Engineer: The target is a DUF2528 family protein from Pseudomonadota: MSNIKTYAVKATWFNDAEVTLQVDLDLLTTELATEINTFWSSADSRLAAEDDDVVRAVIRMFGARAISLAMEQGGWDFSNQAYVVGLRTAQEVIDSYGEGWPNAKDLGISVIHAAAESVGFDDVELEAA

The starting nanobody is: QVQLQESGGGLVQPGSSLRLSCAASGFTFEDFYMHWVRQAPGKGPEWVSIIFEDEDDANYATSVKGRFSISRDNPSKTLYLQMNSLRPEDSAVYYCARIAITVYEGNKARREKAYRGQGTQVTVSS

A model of the two together, with the target as the first chain:
């Protein structure tokens, strides 16, 4: 019955920063994702960025926030967290919002891998504007 | 067509303040997360701060937290960095940047490009 899919959310800057999320799609339904997305400003823009897929829009928003939190905390570097363990990491991300999100267990997002650093050591893949 | 233009850098004494500006054009500014990044000579780039689409939602690197404040004015398409209590170690070229966020679902993804401006030099020296 479990409908768990894996997503990677990657922020490209100078070193790629990413989190890998296991998402229970029986919990993060279109209905719940719509409630979360519309609670926060710029809902239409987030939705358009993911071709009107509101579940992907919420995953993107959550992933971007997780990366930002990791960088603020000096970086995250872990892999192979079990789904249940990753729910605790996801709860930290939810807590950083303060409101607008259900608890991680009810949301159905688990952070199973993260690689995010606040200082780059390598080639920067930014294009000059 | 994306353009980012930083300004406001300069040579200042330790303890001084500076306010950097970044004028954006060629994209729908309010739809994107914006960042400040800095790079000192001979060092890799260092993330400084991010601001989300919401003008009140921001995070900072530990090295600048409490001293720097990022803000955006979406109507004027302008990003700001208020830098207070400047230290010699804050000396760097400061870039405003539009970062790319991509969600991968197996092979399903749409890659975005990241952009930065030309930078503005901040030098903190007595």
């Amino acid at each position: 019955m479990s409908n768990i899919k894996t997503y990677a959310v990657k922020a490209t800057w100078f070193n790629d920063a990413e989190v890998t999320l296991q998402v229970d799609l029986d919990l993060l339904t279109t209905e719940l994702a719509t409630e979360i997305n519309t609670f926060w400003s710029s809902a239409d823009s987030r939705l358009a960025a993911e071709d009107d897929d509101v579940v992907r829009a919420v995953i993107r928003m959550f992933g971007a926030r997780a990366i930002s939190l990791a960088m603020e905390q000096g970086g995250w570097d872990f892999s192979n967290q079990a789904y249940v363990v990753g729910l605790r990491t996801a709860q930290e991300v939810i807590d950083s919002y303060g409101e607008g999100w259900p608890n991680a267990k009810d949301l159905g997002i688990s952070v199973i891998h993260a690689a995010a650093e606040s200082v780059g050591f390598d080639d920067v893949e930014l294009e000059a504007a | 067509q994306v353009q980012l233009q930083e300004s406001g850098g300069g040579l200042v004494q330790p303890g001084s303040s500076l306010r950097l500006s970044c004028a954006a054009s060629g994209f729908t500014f309010e739809d994107f997360y914006m960042h400040w990044v800095r790079q000192a000579p001979g060092k890799g780039p260092e993330w400084v701060s991010i601001i989300f689409e919401d003008e009140d939602d921001a995070n900072y690197a530990t090295s600048v937290k409490g001293r720097f404040s990022i803000s955006r004015d979406n109507p004027s398409k302008t990003l700001y960095l208020q830098m207070n209590s400047l230290r010699p170690e804050d000396s760097a070229v400061y870039y405003c940047a539009r970062i790319a966020i991509t969600v991968y679902e197996g092979n399903k993804a749409r890659r975005e490009k990241a952009y930065r401006g030309q930078g503005t030099q901040v030098t903190v020296s007595s």

How does it sit, numbering each chain sequentially?

Analyst: CDR3 pairs backbones with target A8, K10 and T12, while CDR2 meets target R65 and S68. Framework V37, P45 and W47 cover the target's W13/F14 patch. All structures and binding effects here are computed, with no experimental test.

Engineer: Binder Y33 touches target A64, E53 touches target S42, and E112 forms a salt bridge with target R60. What does Y33V/E53D/E112T do?

Analyst: It underperforms badly in silico, with no reliable pose. Shortening all three side chains may break those contacts, but their effects are inseparable.

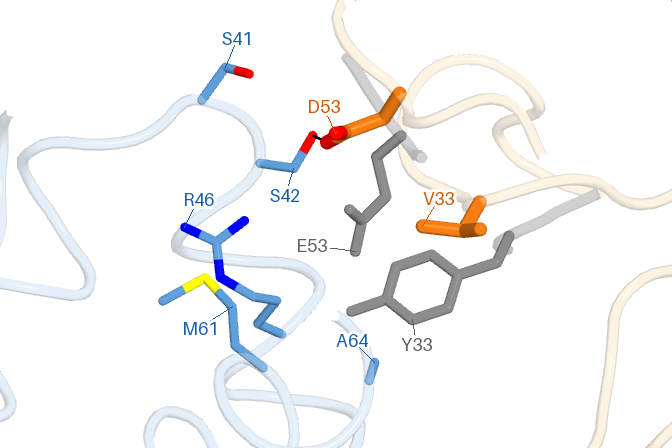
E53D and Y33V near target S42, R46 and A64, with old side chains gray, new ones orange and target residues blue. Throughout, dashed lines are the polar contacts of just the one model drawn; some don't hold up in repeat predictions, and the text doesn't count them.

Engineer: What about I99A, where isoleucine rests against target A11 and W13?

Analyst: Predicted binding weakens sharply, and the mutant has no dependable placement. Alanine probably leaves a hydrophobic gap.

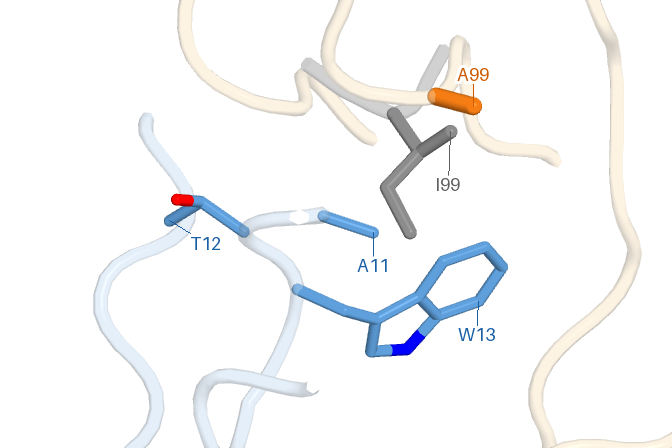
I99A overlaid on the parent pose, with target A11 and W13.

Engineer: And D31L/E112Q/A114H? Binder D31 hydrogen-bonds to target S45, E112 pairs with target R60, and A114 shares a backbone bond with target E127.

Analyst: This mutant underperforms in silico. H114 reaches target T12 and W13, but all three original bonds disappear, which may outweigh that gain.

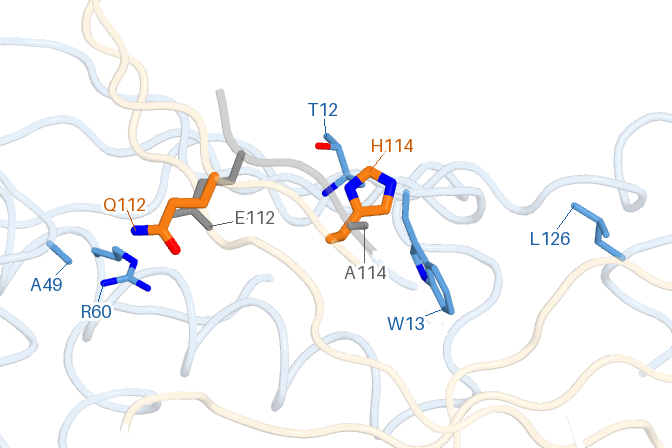
A114H and E112Q with target T12, W13 and R60.

Engineer: Binder F52 lies against target R65, while A100 and A114 make backbone bonds to target T12 and E127. How does F52Y/A100G/A114G fare?

Analyst: It outperforms the start in silico and becomes the parent sequence. Y52 hydrogen-bonds to target R65 and S68, G100 adds a bond to target T12, and G114 switches to target E125. The hydroxyl and a more flexible backbone may both contribute.

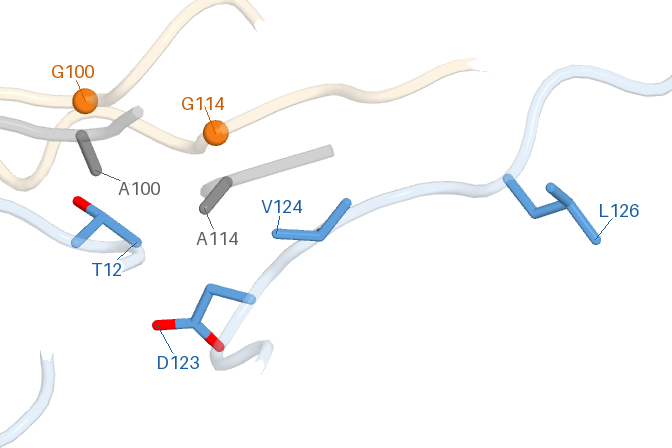
A114G and A100G with target T12, V124 and L126.

Engineer: Binder K113 now forms a salt bridge with target E125. What happens with K113F?

Analyst: Predicted binding is about unchanged, so the parent sequence stays. Phenylalanine only grazes target T12, E125 and E127, suggesting that this bridge is dispensable.

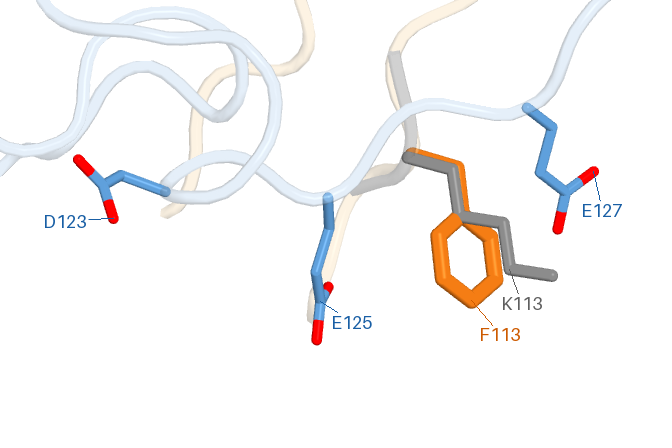
K113F with target E125 and E127.

Engineer: Binder V103 nestles among target Y7, V9, R56 and R60. What of V103W?

Analyst: The mutation is predicted to weaken binding greatly. No trustworthy pose emerges, probably because tryptophan overfills the pocket.

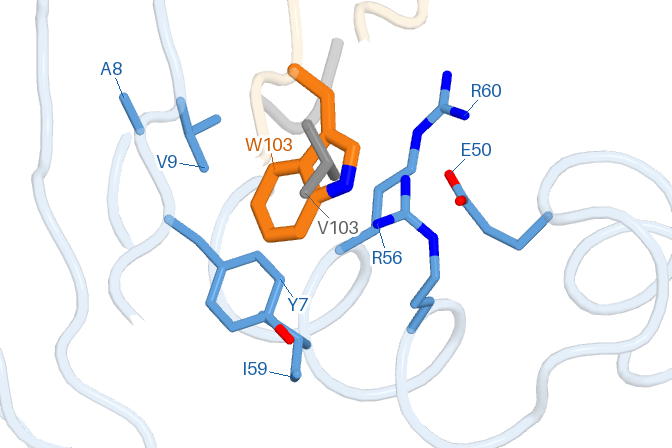
V103W with target Y7, V9, R56 and R60.

Engineer: Take Y33D/A97D/Y104V. The original residues touch target A64, W13 and the A8/K10 pair, respectively.

Analyst: It underperforms heavily in silico and docks uncertainly. Placing two carboxylates against nonpolar surfaces is a plausible cost.

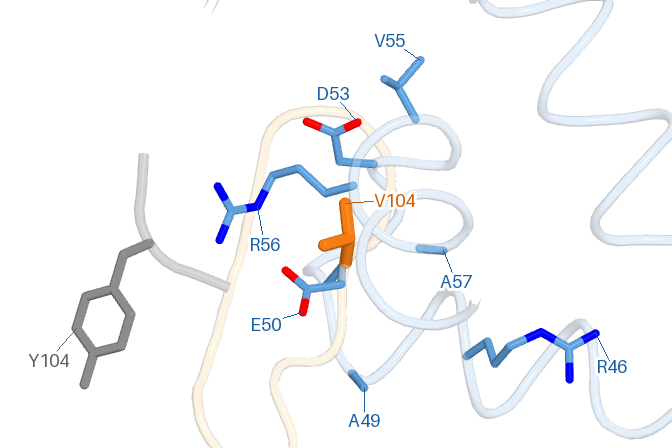
Y104V overlaid on the parent pose, with target R46, E50 and R56 drawn.

Engineer: And Y52W/V103W/R110F? Binder Y52 bonds to target R65 and S68, V103 fills its pocket, and R110 bonds to the backbone of target A49.

Analyst: Modelled binding is far weaker, with no clear pose. V103W does this alone, so the other mutations cannot be judged.

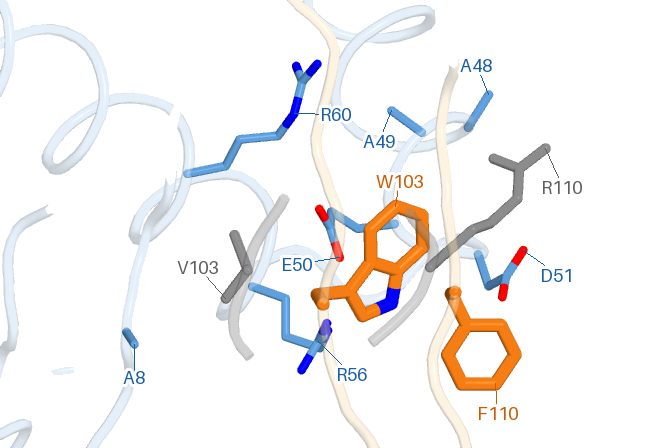
V103W and R110F overlaid on the parent pose, with target A49, R56 and R60.

Engineer: Binder Y104 lies across target A8 and K10, pairing backbones with the former. What does Y104R give?

Analyst: It is predicted to strengthen binding and joins the parent sequence. Arginine keeps the target A8 contacts but loses the K10 packing. Attraction to nearby target E18 might help, though the contacts at this stage don't establish that.

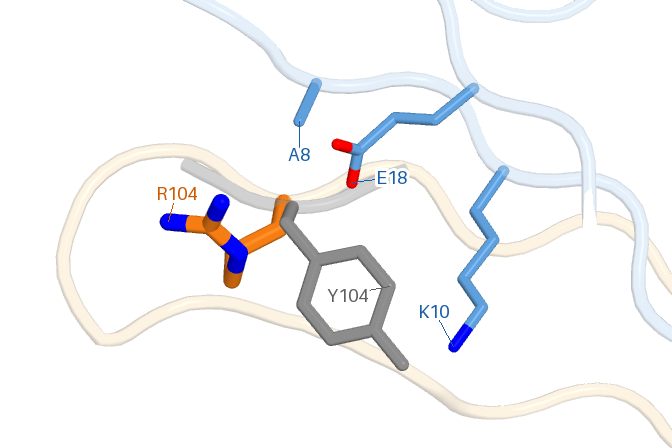
Y104R with target A8, K10 and E18.

Engineer: Consider E30P/E53A/R104E. Binder E30 skims target S42, E53 touches it and bridges to target R46, and R104 holds target A8.

Analyst: In silico, it underperforms by a wide margin. P30's backbone bonds to target S42 and E104 pairs with target K10, but the bridge to target R46 vanishes. That loss, or placing an acid near target E18, could be responsible.

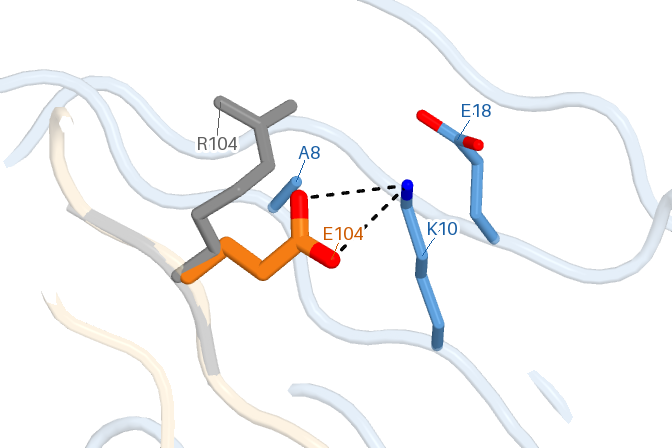
R104E with target A8, K10 and E18.

Engineer: Binder A58 has no consistent target contact. What about A58T?

Analyst: The prediction hardly moves, and the mutation is left out. Threonine makes no lasting contact either.

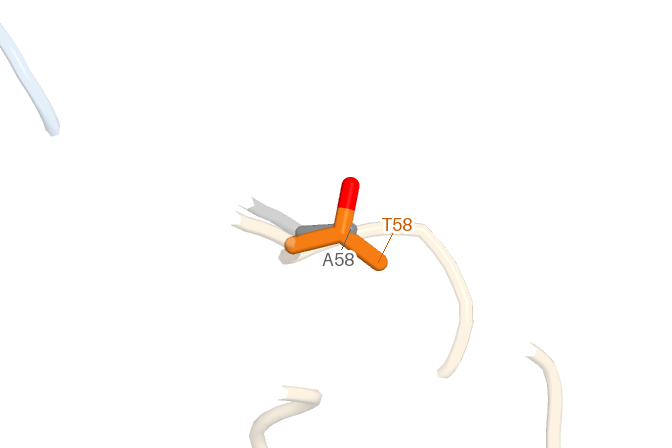
A58T, with no target residue close enough to draw.

Engineer: Binder I50 touches target S68, G106 has no regular partner, and R110 engages target A49 and D51. How about I50N/G106E/R110T?

Analyst: This mutant outperforms the parent sequence in silico and replaces it. N50 hydrogen-bonds to target S68, T110 bonds to target E50 and R56, and E106 brushes target T6. Compact polar groups seem to suit these surfaces, though no single mutation can take the credit.

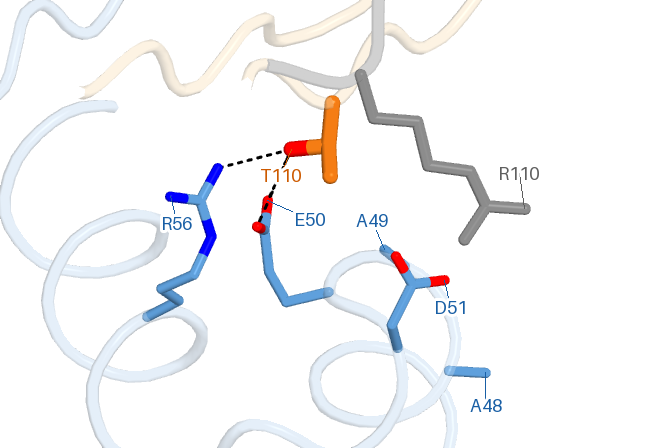
R110T with target E50, D51 and R56.

Engineer: And D31Y/Y52Q/V103Y? Binder D31 contacts target S42 and S45, Y52 rests on target R65 and S68, and V103 occupies its pocket.

Analyst: Binding is predicted to weaken severely, and the pose is unresolved. An aromatic at binder position 103 may again be too bulky, although the other mutations could also hurt.

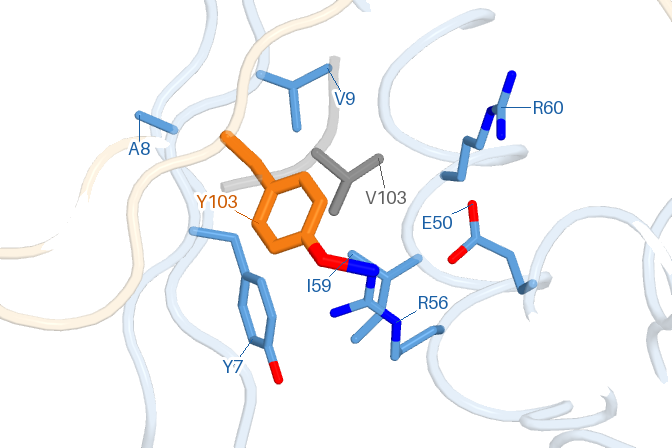
V103Y with target V9, R56 and R60.

Engineer: Binder E30 grazes target S42, N59 touches target E72, and K108 bridges to target D51 while lying against target R56. What follows from E30Q/N59D/K108N?

Analyst: It underperforms markedly in silico. D59 puts negative charge beside target E72, and N108 loses the bridge. Repulsion and lost attraction probably combine.

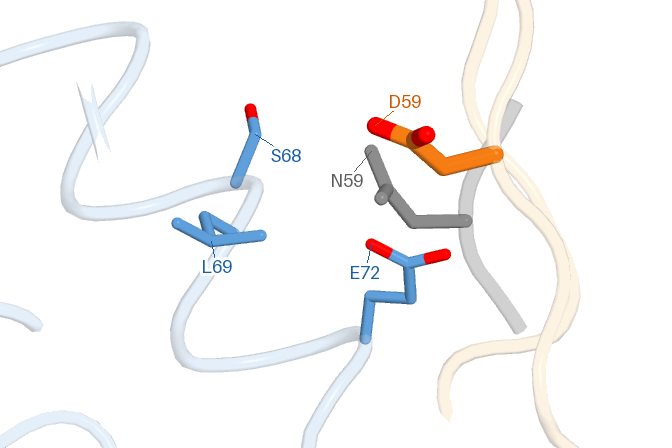
N59D with target S68, L69 and E72.

Engineer: What about the reversion Y52F, where tyrosine leans on target R65 and S68?

Analyst: Predicted binding weakens. Phenylalanine touches the same residues, so the contacts don't explain it, but the comparison suggests that the hydroxyl matters on this polar surface.

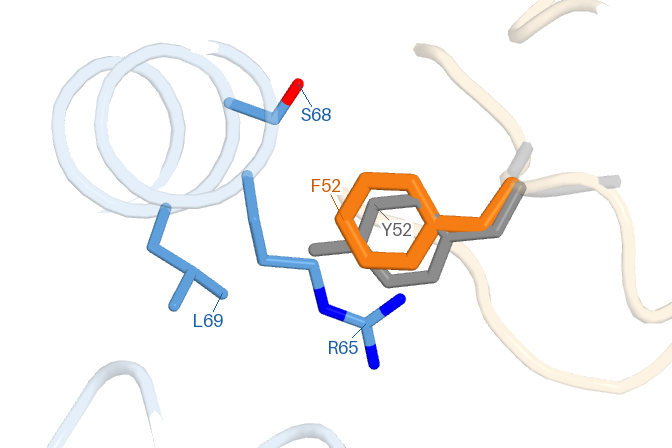
Y52F with target R65 and S68.

Engineer: Binder Y33 meets target A64, I99 meets target A11, W13 and F14, and E105 bridges to target K5. How does Y33N/I99N/E105D do?

Analyst: It greatly underperforms in silico. N33 leaves target A64, N99 retains only target W13, and D105 pairs with target R56 instead. Lost hydrophobic packing is a likely cause, consistent with I99A.

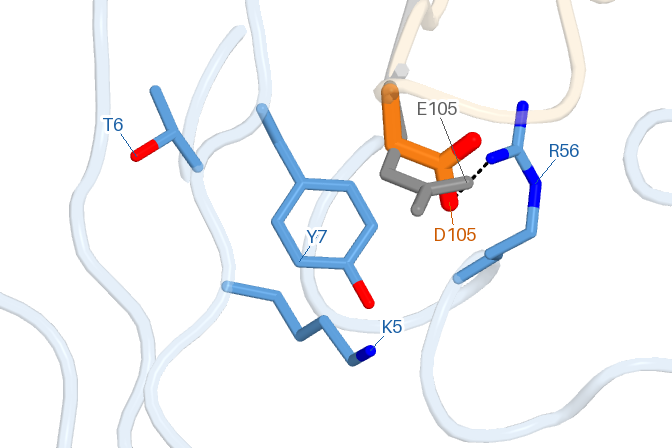
E105D with target K5, Y7 and R56.

Engineer: And Y52R/R104E/K108L? Binder Y52 sits against target R65 and S68, while R104 and K108 now bridge to target E18 and D51.

Analyst: Much weaker binding is predicted, without a credible pose. The mutations plausibly bring like charges together at target R65 and E18, while leucine cannot form a salt bridge.

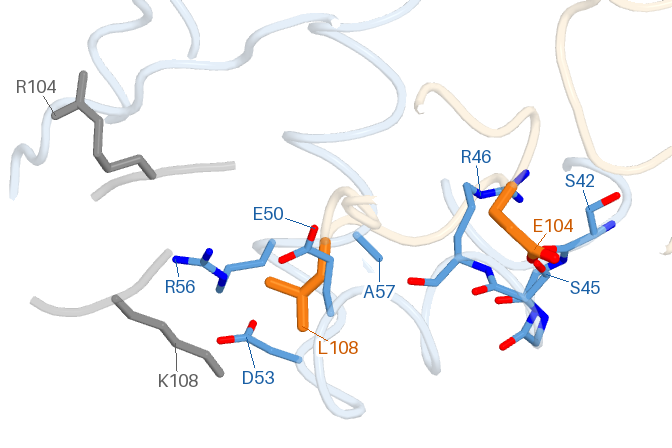
R104E and K108L overlaid on the parent pose, with target R46, E50 and R56 drawn.

Engineer: Binder E30 skims target S42, Y52 covers target R65 and S68, and G114 brushes target T12, V124 and E125. What does E30S/Y52A/G114D do?

Analyst: It underperforms steeply in silico, with no convincing placement. Removing the ring and adding an acid near target E125 may both be costly.

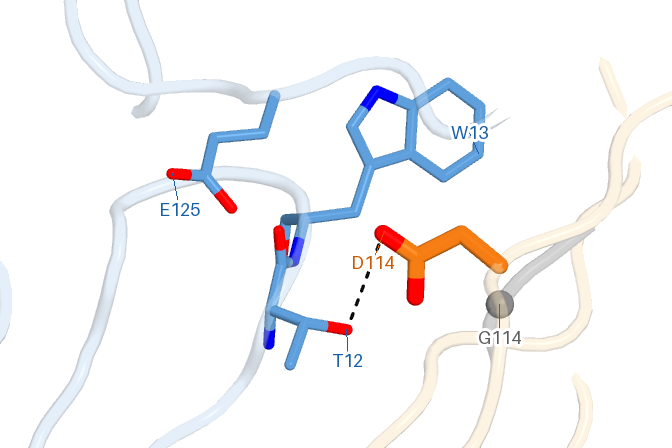
G114D with target T12, W13 and E125.

Engineer: Which design is best overall?

Analyst: The one carrying I50N/F52Y/A100G/Y104R/G106E/R110T/A114G, which far outperforms the start in silico and has a confidently modelled interface: QVQLQESGGGLVQPGSSLRLSCAASGFTFEDFYMHWVRQAPGKGPEWVSNIYEDEDDANYATSVKGRFSISRDNPSKTLYLQMNSLRPEDSAVYYCARIGITVREENKATREKGYRGQGTQVTVSS

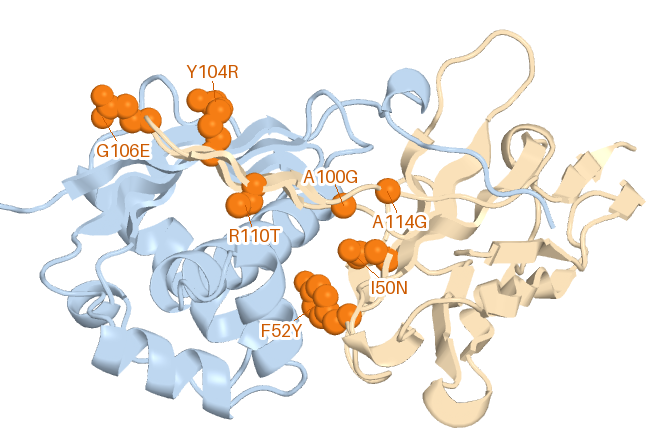
The final complex, with the target pale blue, the binder pale orange and mutated side chains as orange spheres.

Engineer: What does this target want from a binder?

Analyst: The predictions favor a CDR3 that pairs backbones with target A8, K10 and T12, anchored by hydrophobic I99 and compact V103. Binder V37, P45, W47 and R116 cover the target's aromatic W13, F14 and F121, and binder Y33 rests on target A64.

Around that core, they favor tyrosine at binder position 52 and arginine at 104, each supported by a single mutation. Polar N50 and T110 and the glycines at 100 and 114 have support only in combinations. Binder R104, E105, K108 and E112 complement the charges of target E18, K5, D51 and R60.

They argue against shrinking binder I99 or putting an aromatic at 103 and, less certainly, against replacing binder Y33 or placing acids beside target E18, E72 or W13.